# Side-chain swaps in a minibinder against chitooligosaccharide deacetylase

The surface this binder covered on a bacterial chitooligosaccharide deacetylase was a long, largely hydrophobic track of beta strands, bordered by helices and loops. The 87-residue minibinder laid a strand of its own along that track, pairing backbone to backbone, while its first helix rested on the target's C-terminal helix. Every structure and binding effect described here was computed, and none of the binders was made or measured.

Target sequence: MRVGFWRIRDALRERGIKPTMAINGRVCENYPRIAEAALELDWEFMGHGYLQGPMHKHDDQQEQIDRAVAAIEKFSGKKVRGWESPGLTETFQTIDCLARAGVEYVADWVLDDQPVEIETSEGPMLSVPYTVETNDITMMALQQHSSDEMFKRSKDQFDRLYQESTDSARIMSISLHMYLTGAPHRIKYFEDILDYIQGHSDVAVVPGEQIMDWYRAAHGSNA

Starting binder: QLDLDADSERLNTIVILIGIVELYQGNDDSVEEFIERHSSDFSEEQKEIVREIFEEYGLKNGAELVEFFKKDGIKFFVIIYPHVDDN

Co-folded model of the target and the binder:
């Protein structure tokens, strides 16, 4: 059921937050109302596989990525700049395929609390930090915590990185799924962590593509 | 204090400025010299936002921009990833 999307959309819109939506290419075709609502709010569309197709064939990987990117770009009119691979299954070959498809960053790895460059056959790719334990699949489906873990764990992660950010830039993510965080008994704790974060005037909630723009400005302003 | 929650184009411009300050040593560049030096980082709309930021915070040159962002700038980013699956 997609009703949880509207609760998450409302929580973000009411707070002026533009997220990075991890979206399957086929969602643009099968659930255009959802995709249209995100587009109207100028959300970033991050590739997250196509959904259907021969994901079990290695020489099909480039085709599946190209298909997903093409579907999202055709629908949105926006460039797909970021990618999050379902399940992290073909990471090295996948990164090369993504670079060939024109993707500029990945959110697949917990490598650091800061962006990291990864070498590819097509030049460097940027890895934007992904916080695996502030993901509602991890907290709720795998570790089976109660709904308030969304707030408690995210606050603990935030507080420590906030303290550390006085020395150098830090990046944190919160990942959520419509059928988990979008449940009526869970959405409150997502709203609570958004409110907690926004109580800090020196913290920016930004889409992943803006992290890439920051990184490029910091490491290559003449590029 | 920077206003981060009202206008996404202003926020995008501020994020780019934070990046520039990481490498930019600060100098006597006027506002217009700063904008020209970094013109490839900004759209025309963003260039106007840069002018507004310099004016709003009383910043007269590149050195003051660097000091402002080192003291009062953003150093912590949070990304929200809602997942929309076809299942």
């Amino acid at each position: 059921m997609r009703v949880g999307f509207w609760r998450i959309r409302d929580a973000l819109r009411e707070r002026g937050i533009k997220p990075t939506m991890a979206i399957n290419g086929r969602v643009c075709e099968n659930y255009p109302r959802i995709a249209e609502a995100a587009l109207e709010l100028d959300w970033e569309f991050m590739g997250h596989g196509y959904l259907q197709g021969p994901m079990h064939k290695h020489d099909d990987q480039q085709e599946q990525i190209d298909r997903a990117v093409a579907a999202i770009e055709k629908f949105s009119g926006k460039k797909v700049r970021g990618w999050e691979s379902p399940g992290l299954t073909e990471t090295f070959q996948t990164i090369d395929c993504l670079a060939r498809a024109g993707v500029e960053y990945v959110a697949d790895w917990v490598l650091d609390d800061q962006p990291v460059e990864i070498e590819t056959s097509e030049g460097p790719m940027l890895s934007v930090p992904y916080t695996v334990e502030t993901n509602d699949i991890t907290m709720m489906a795998l570790q089976q915590h109660s709904s308030d873990e969304m707030f408690k764990r995210s606050k603990d992660q935030f507080d420590r990185l906030y303290q550390e950010s006085t020395d150098s830039a830090r990046i944190m993510s919160i990942s959520l799924h419509m059928y988990l965080t979008g449940a009526p008994h869970r959405i409150k704790y997502f709203e609570d962590i958004l409110d907690y974060i926004q109580g800090h005037s020196d913290v920016a909630v930004v889409p992943g593509e803006q992290i890439m723009d920051w990184y490029r400005a910091a490491h290559g302003s003449n590029a | 204090q920077l206003d981060l929650d009202a206008d996404s184009e202003r926020l995008n411009t501020i994020v780019i400025l934070i990046g520039i300050v990481e490498l930019y040593q600060g100098n006597d560049d006027s506002v217009e010299e700063f904008i020209e030096r970094h013109s490839s980082d900004f759209s025309e709309e963003q260039k106007e936002i840069v002018r507004e930021i310099f004016e709003e915070y009383g910043l007269k040159n590149g050195a003051e921009l660097v000091e402002f962002f080192k003291k009062d700038g953003i150093k912590f980013f949070v990304i929200i990833y809602p997942h929309v699956d076809d299942n």

Each step changed the incumbent, meaning the best design so far, and its swaps were carried forward only if predicted affinity increased. Swaps always refer to the binder.

## Step 1: Asp86Arg

Asp86, in the binder's tail, formed a salt bridge with target Arg26 and hydrogen bonds with target Asn24 and Asn30. Reversing its charge left predicted affinity about the same. Arginine gave up those bonds and only grazed target Asn24 and Gln52, suggesting that this polar network contributed little overall.

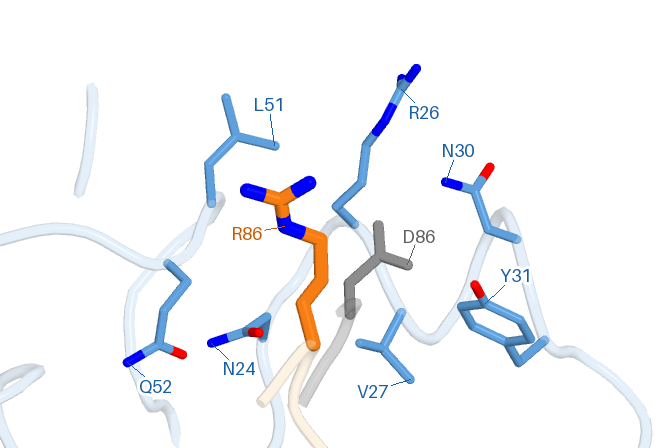
Asp86Arg, with the old side chain in gray, the new one in orange, and target residues including Asn24, Arg26 and Asn30 in blue. The close-ups each come from a single predicted structure, whose polar contacts are dashed; the text counts only contacts that most of the models share.

## Step 2: Phe77Gln

On the binder's strand, Phe77 nestled among target Ile171, Ala204, Val206, Ile211 and Trp214. With glutamine there, predicted affinity decreased. The variant could not be placed reliably on the target, so its contacts were unknown, but a polar amide was probably a poor substitute for a ring in such oily surroundings.

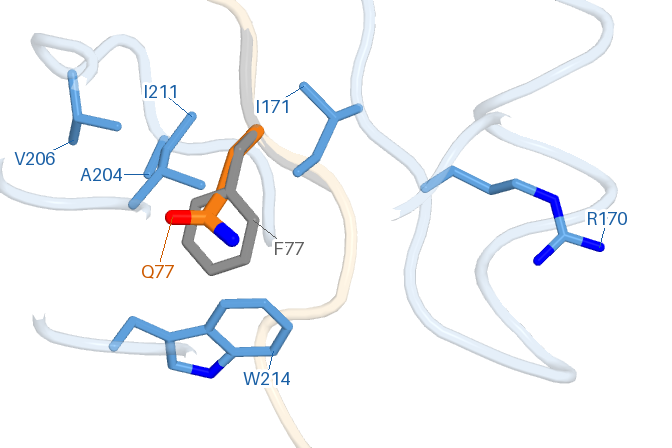
Phe77Gln among target Ile171, Val206, Ile211 and Trp214.

## Step 3: Lys75Leu and Val84Ile

These swaps lay at opposite ends of the binder's strand. Lys75 touched target Ser165, while Val84 met target Phe5, Met21 and Val27. Together they made no clear difference to predicted affinity. Leucine added target Ser168, and isoleucine reached target Ile34 and Met178, a reminder that extra contacts need not improve a design.

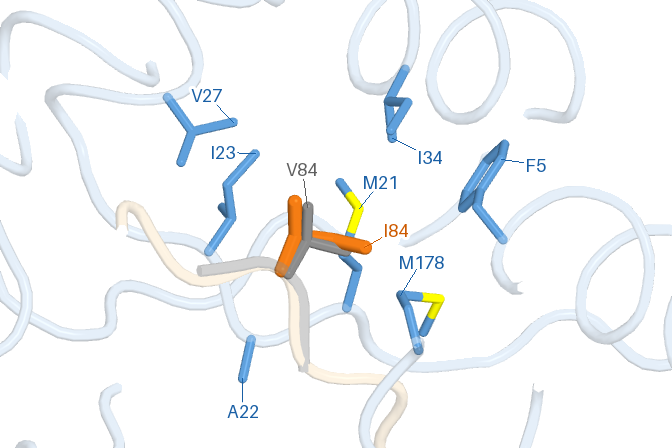
Val84Ile near target Phe5, Met21, Val27, Ile34 and Met178.

## Step 4: Asn12Lys and Phe76Met

Asn12, on the binder's first helix, leaned on target Gln210. On the strand, Phe76 occupied a pocket that included target Phe158, Leu161, Tyr162 and Met172. Predicted affinity increased, and both swaps entered the incumbent.

Lysine still touched target Gln210, and methionine retained most of the pocket, while binder Lys75 gained contacts with target Tyr162 and Asp202. Flexible methionine may have let this segment settle more comfortably, but neither swap was tried alone, so neither could take the credit.

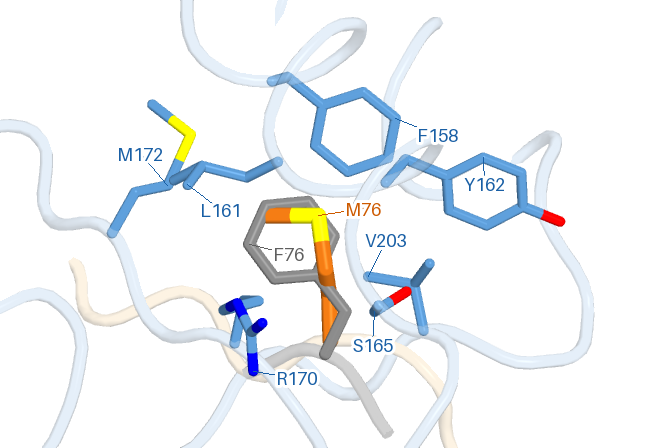
Phe76Met beside target Phe158, Leu161, Tyr162 and Met172.

## Step 5: Ile80Val

The binder's Ile80 pointed from the strand into a hydrophobic cluster of target Leu12, Pro19, Ile174, Phe190, Leu194 and Val205. Predicted affinity held steady when it was shortened to valine. Within that cluster, valine reached only Pro19 and Phe190. Its hydrophobic character and preserved backbone bond to target Thr20 may have been enough.

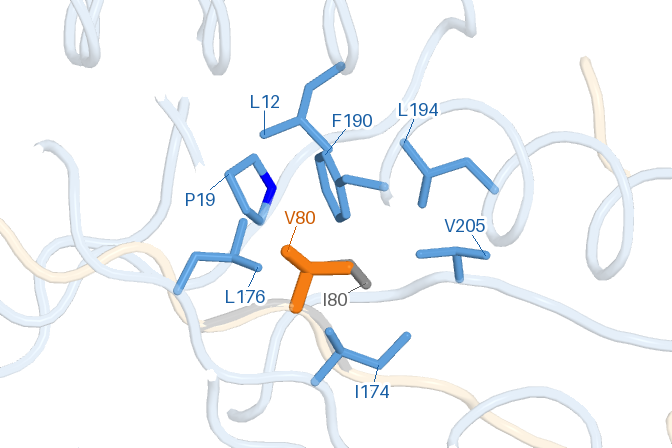
Ile80Val with target Leu12, Pro19, Ile174 and Phe190.

## Step 6: Leu23Arg

Leu23, on the binder's first helix, lay against target Ala218 and His219. Arginine brought an increase in predicted affinity and was kept. It preserved those contacts, reached target Gly220 and hydrogen-bonded to the backbone of target Ala217. The C-terminal end of a helix exposes carbonyl oxygens, which likely suited a long, positively charged donor.

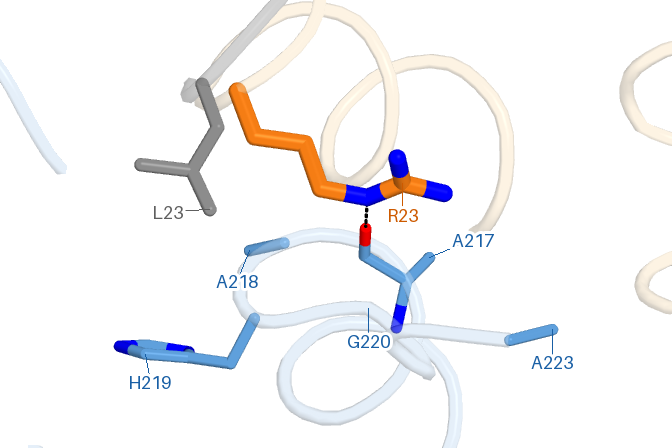
Leu23Arg alongside target Ala217, Ala218, His219 and Gly220.

## Step 7: Phe77Val

In the incumbent, the ring of Phe77 spanned target Ala169, Ile171, Ala204, Val206, Ile211 and Trp214. Swapping it for valine caused a large decrease in predicted affinity. The backbone pairing survived, but the side chain touched only target Ile211. Taken with the glutamine result, this suggested that the site needed both bulk and hydrophobicity.

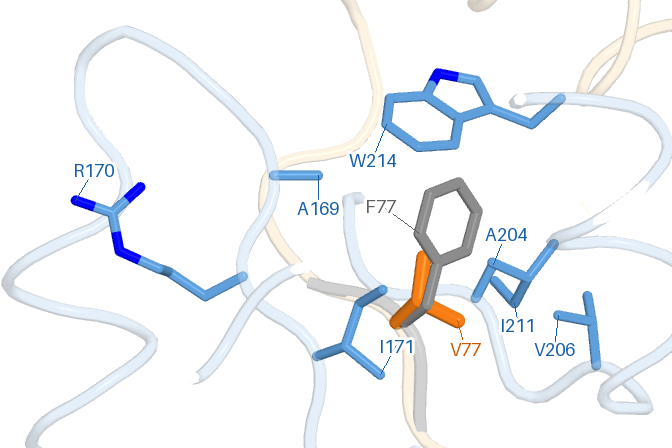
Phe77Val amid target Ile171, Val206, Ile211 and Trp214.

## Step 8: Asp5Asn

Asp5, in the binder's opening loop, had no lasting contact with the target. Its neutral counterpart, asparagine, gave much the same predicted affinity. The amide formed a hydrogen bond with target Gln198, but such a bond on a loop may gain little over bonding to water.

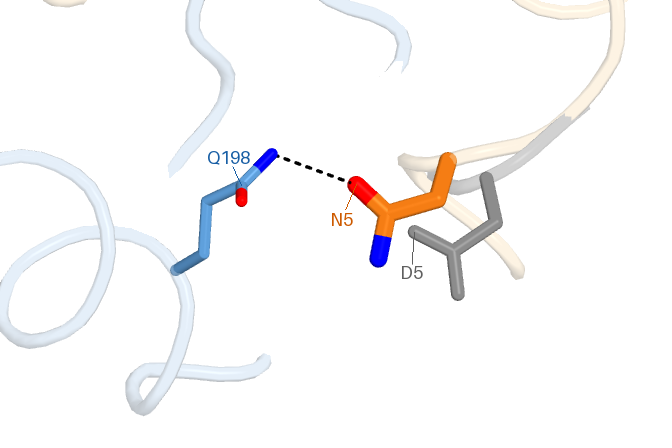
Asp5Asn and target Gln198.

## Step 9: Asp41Phe

On the binder's second helix, Asp41 also lacked a steady target partner. Predicted affinity increased with phenylalanine, which joined the incumbent. The ring settled against target Ala217, plausibly extending the interface over a small nonpolar patch that a short, charged side chain could not use.

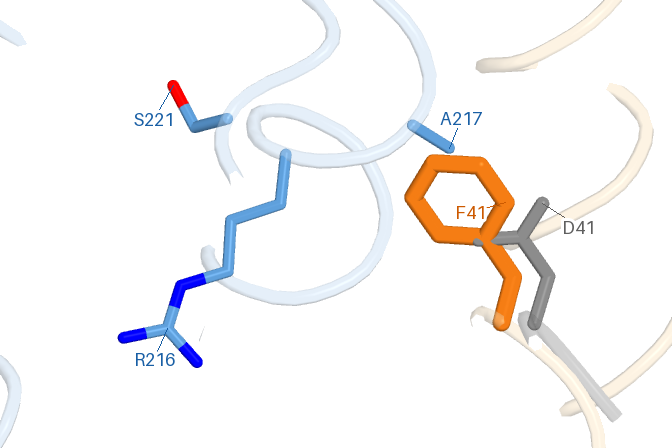
Asp41Phe near target Arg216, Ala217 and Ser221.

## Step 10: Lys75His

Just before the binder's strand, Lys75 lay along target Tyr162, Ser165 and Asp202, donating a hydrogen bond to the tyrosine's backbone. The histidine swap hardly moved predicted affinity. Contact with target Tyr162 disappeared while the residue's own backbone bonds remained, so the main chain probably mattered more here than the side chain.

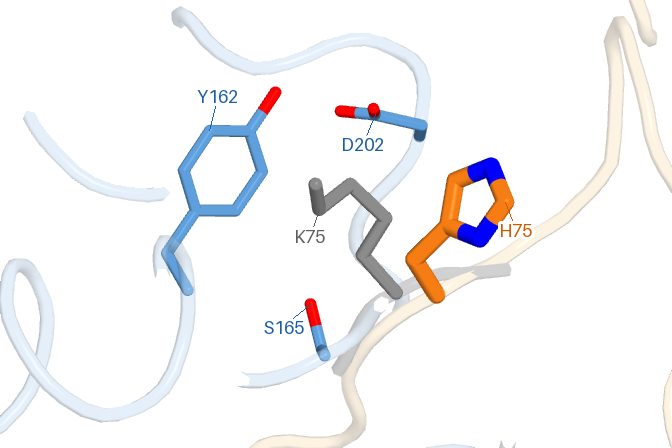
Lys75His with target Tyr162, Ser165 and Asp202.

## Step 11: Gln1Ser

The binder's first residue, Gln1, hydrogen-bonded to target Ser201. Predicted affinity was essentially unchanged with serine. The shorter residue found no stable partner, implying that the bond had been worth little, as is common at mobile chain ends.

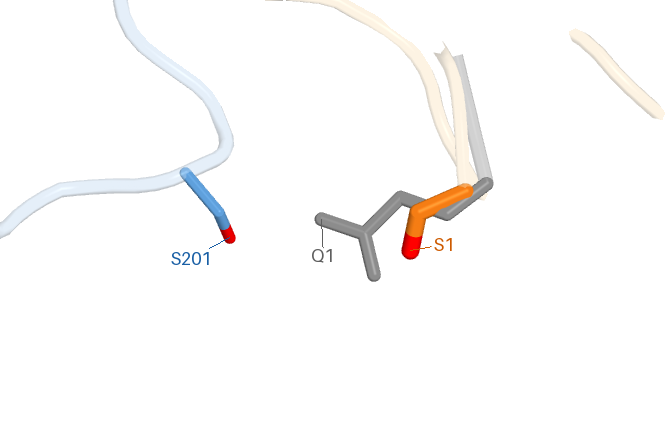
Gln1Ser and target Ser201.

## Step 12: Ile79Met

Midway along the binder's strand, Ile79 touched target Ile171, Pro207, Gly208 and Ile211. Methionine produced no appreciable change in predicted affinity. It traded target Ile171 and Pro207 for Val128 and Ser173 and kept the backbone pairing, apparently an even exchange.

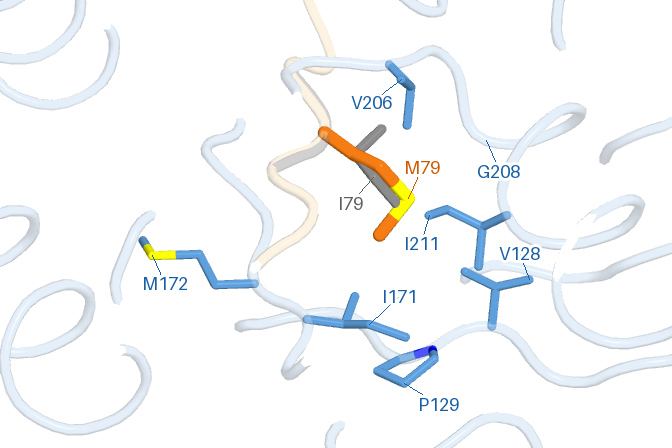
Ile79Met among target Val128, Ile171, Gly208 and Ile211.

## Step 13: Lys12Arg

Lys12, part of the binder since step 4, rested against target Gln210. With arginine in its place, predicted affinity stayed level. The new side chain kept that contact and added a salt bridge to target Asp42, whose benefit may have been offset by the cost of stripping water from both charges.

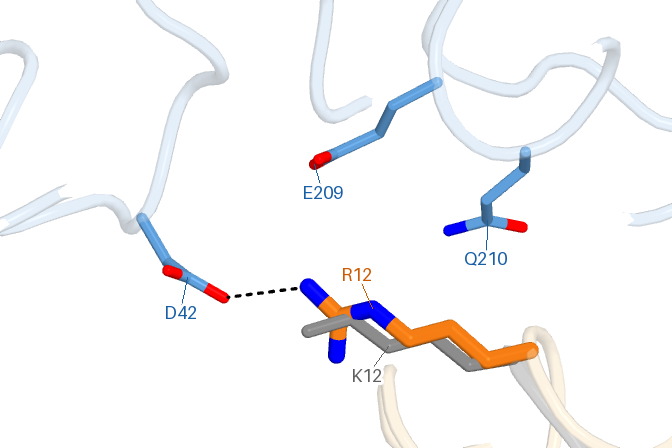
Lys12Arg near target Asp42, Glu209 and Gln210.

## Step 14: Lys12Tyr

The same lysine, beside target Gln210, was next exchanged for an uncharged aromatic residue. Predicted affinity remained close to the incumbent's. Tyrosine touched target Pro207 as well as Gln210, and its tolerance suggested that this binder position did not require a positive charge.

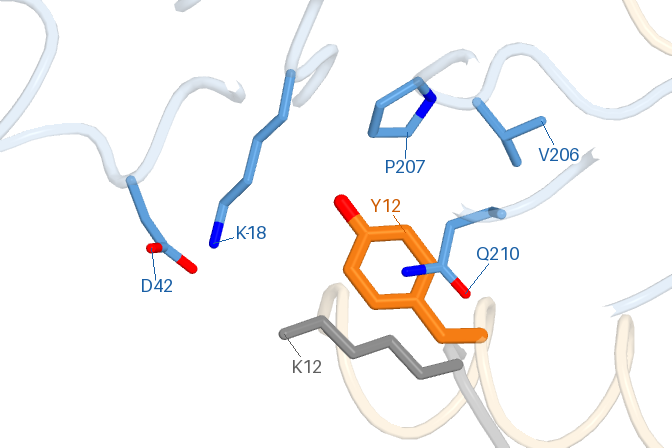
Lys12Tyr beside target Asp42, Pro207 and Gln210.

## Step 15: Leu11Ile and Lys12Leu

These neighbors on the binder's first helix had separate partners: Leu11 met target Val206, and Lys12 met target Gln210. Predicted affinity decreased sharply when both changed. Isoleucine only skimmed target Val206 and Gln210, while the new leucine touched target Gln210 and Asp213.

Since position 12 had accepted other residues, looser packing at position 11 was a plausible cause, and beta-branched isoleucine also suits helices less well than leucine. The paired swap could not establish which was responsible.

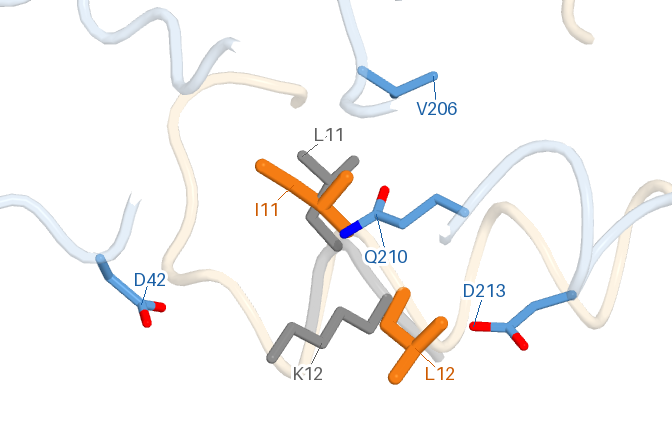
Leu11Ile and Lys12Leu with target Val206, Gln210 and Asp213.

## Step 16: Val84Pro

At the end of the binder's strand, Val84 contacted target Phe5, Met21 and Val27 and paired with the backbone of target Ala22 and Asn24. Proline left predicted affinity roughly where it was. Lacking an amide hydrogen, it lost that pairing, though its ring touched target Met21, Val27 and Met178. This end of the strand seemed able to loosen at little cost.

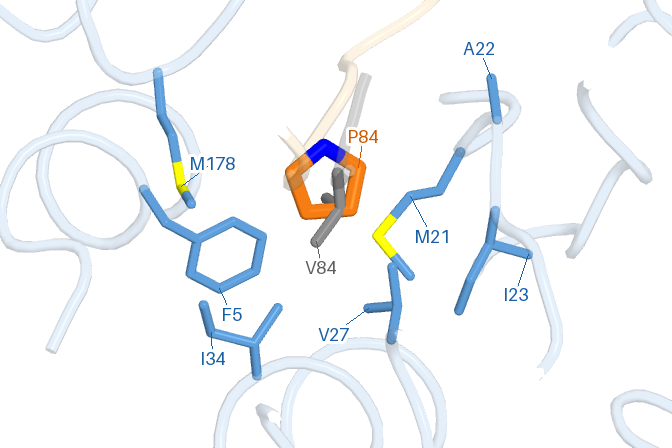
Val84Pro near target Met21, Ala22, Val27 and Met178.

## Step 17: Tyr81Phe

Tyr81 projected from the binder's strand toward target Thr20, Met46, Ala107, Tyr130, Ser173 and Ser175. Removing its hydroxyl had no evident effect on predicted affinity. Phenylalanine reproduced every contact, so the ring presumably supplied what this site used.

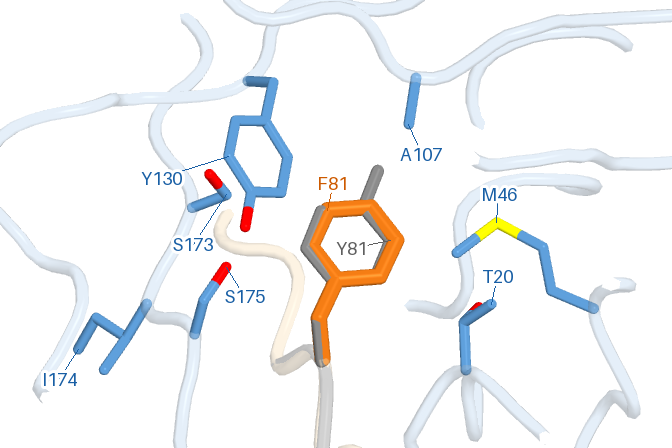
Tyr81Phe among target Thr20, Met46, Ala107 and Tyr130.

## Step 18: Ile18Ser

Ile18, on the binder's first helix, sat against target Trp214. The swap to small, polar serine increased predicted affinity and was retained. Serine scarcely reached the tryptophan. Elsewhere, binder Leu4 gained target Val203 and binder Ile74 gained target Ala204, while other contacts vanished, including a hydrogen bond from binder Glu22 to target Trp214. These mixed changes did not explain the result.

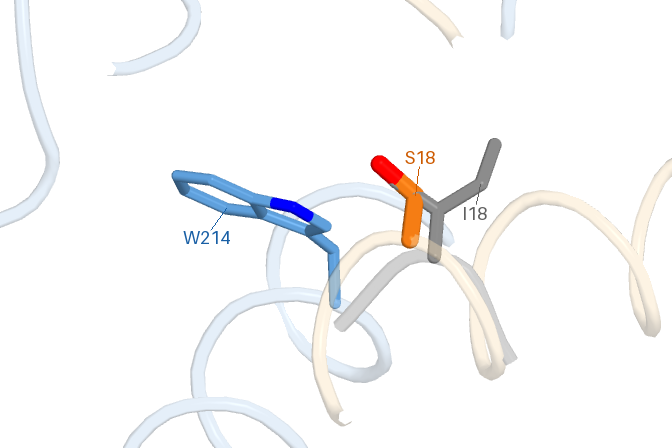
Ile18Ser and target Trp214.

## The resulting design

The best design overall carried Asn12Lys, Ile18Ser, Leu23Arg, Asp41Phe and Phe76Met. Its predicted affinity was far higher than that of the starting binder, and its interface was modelled with confidence.

Final binder: QLDLDADSERLKTIVILSGIVERYQGNDDSVEEFIERHSSFFSEEQKEIVREIFEEYGLKNGAELVEFFKKDGIKMFVIIYPHVDDN

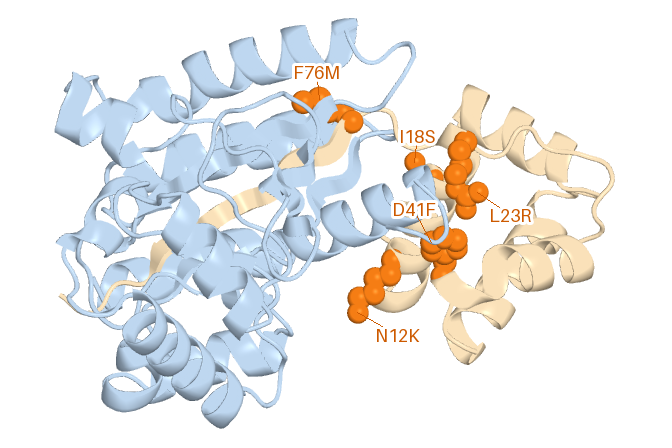
The whole final complex, with the target in pale blue, the binder in pale orange, and side chains that differ from the start as orange spheres.

## What this target wants from a binder

The predictions favored a largely hydrophobic strand at binder positions 76 to 84, paired with the target's backbone. Its clearest requirement was a large nonpolar side chain at 77, where phenylalanine outperformed both glutamine and valine. Other strand sites were more forgiving: isoleucine or methionine served at 79, isoleucine or valine at 80, tyrosine or phenylalanine at 81, and even proline at 84. Binder Val78, Pro82 and His83 were closely engaged but never varied.

Around the end of the target's C-terminal helix, the predictions favored a binder arginine at 23 to reach the backbone, phenylalanine at 41 to cover target Ala217, and, for unclear reasons, serine at 18. Methionine at 76 and lysine at 12 were favored as a pair, although 12 also accepted arginine or tyrosine.

The changes to avoid were a small or polar residue at binder position 77 and the combination of isoleucine at 11 with leucine at 12. Adding or removing peripheral polar contacts at binder positions 1, 5, 75 and 86 did little to predicted affinity.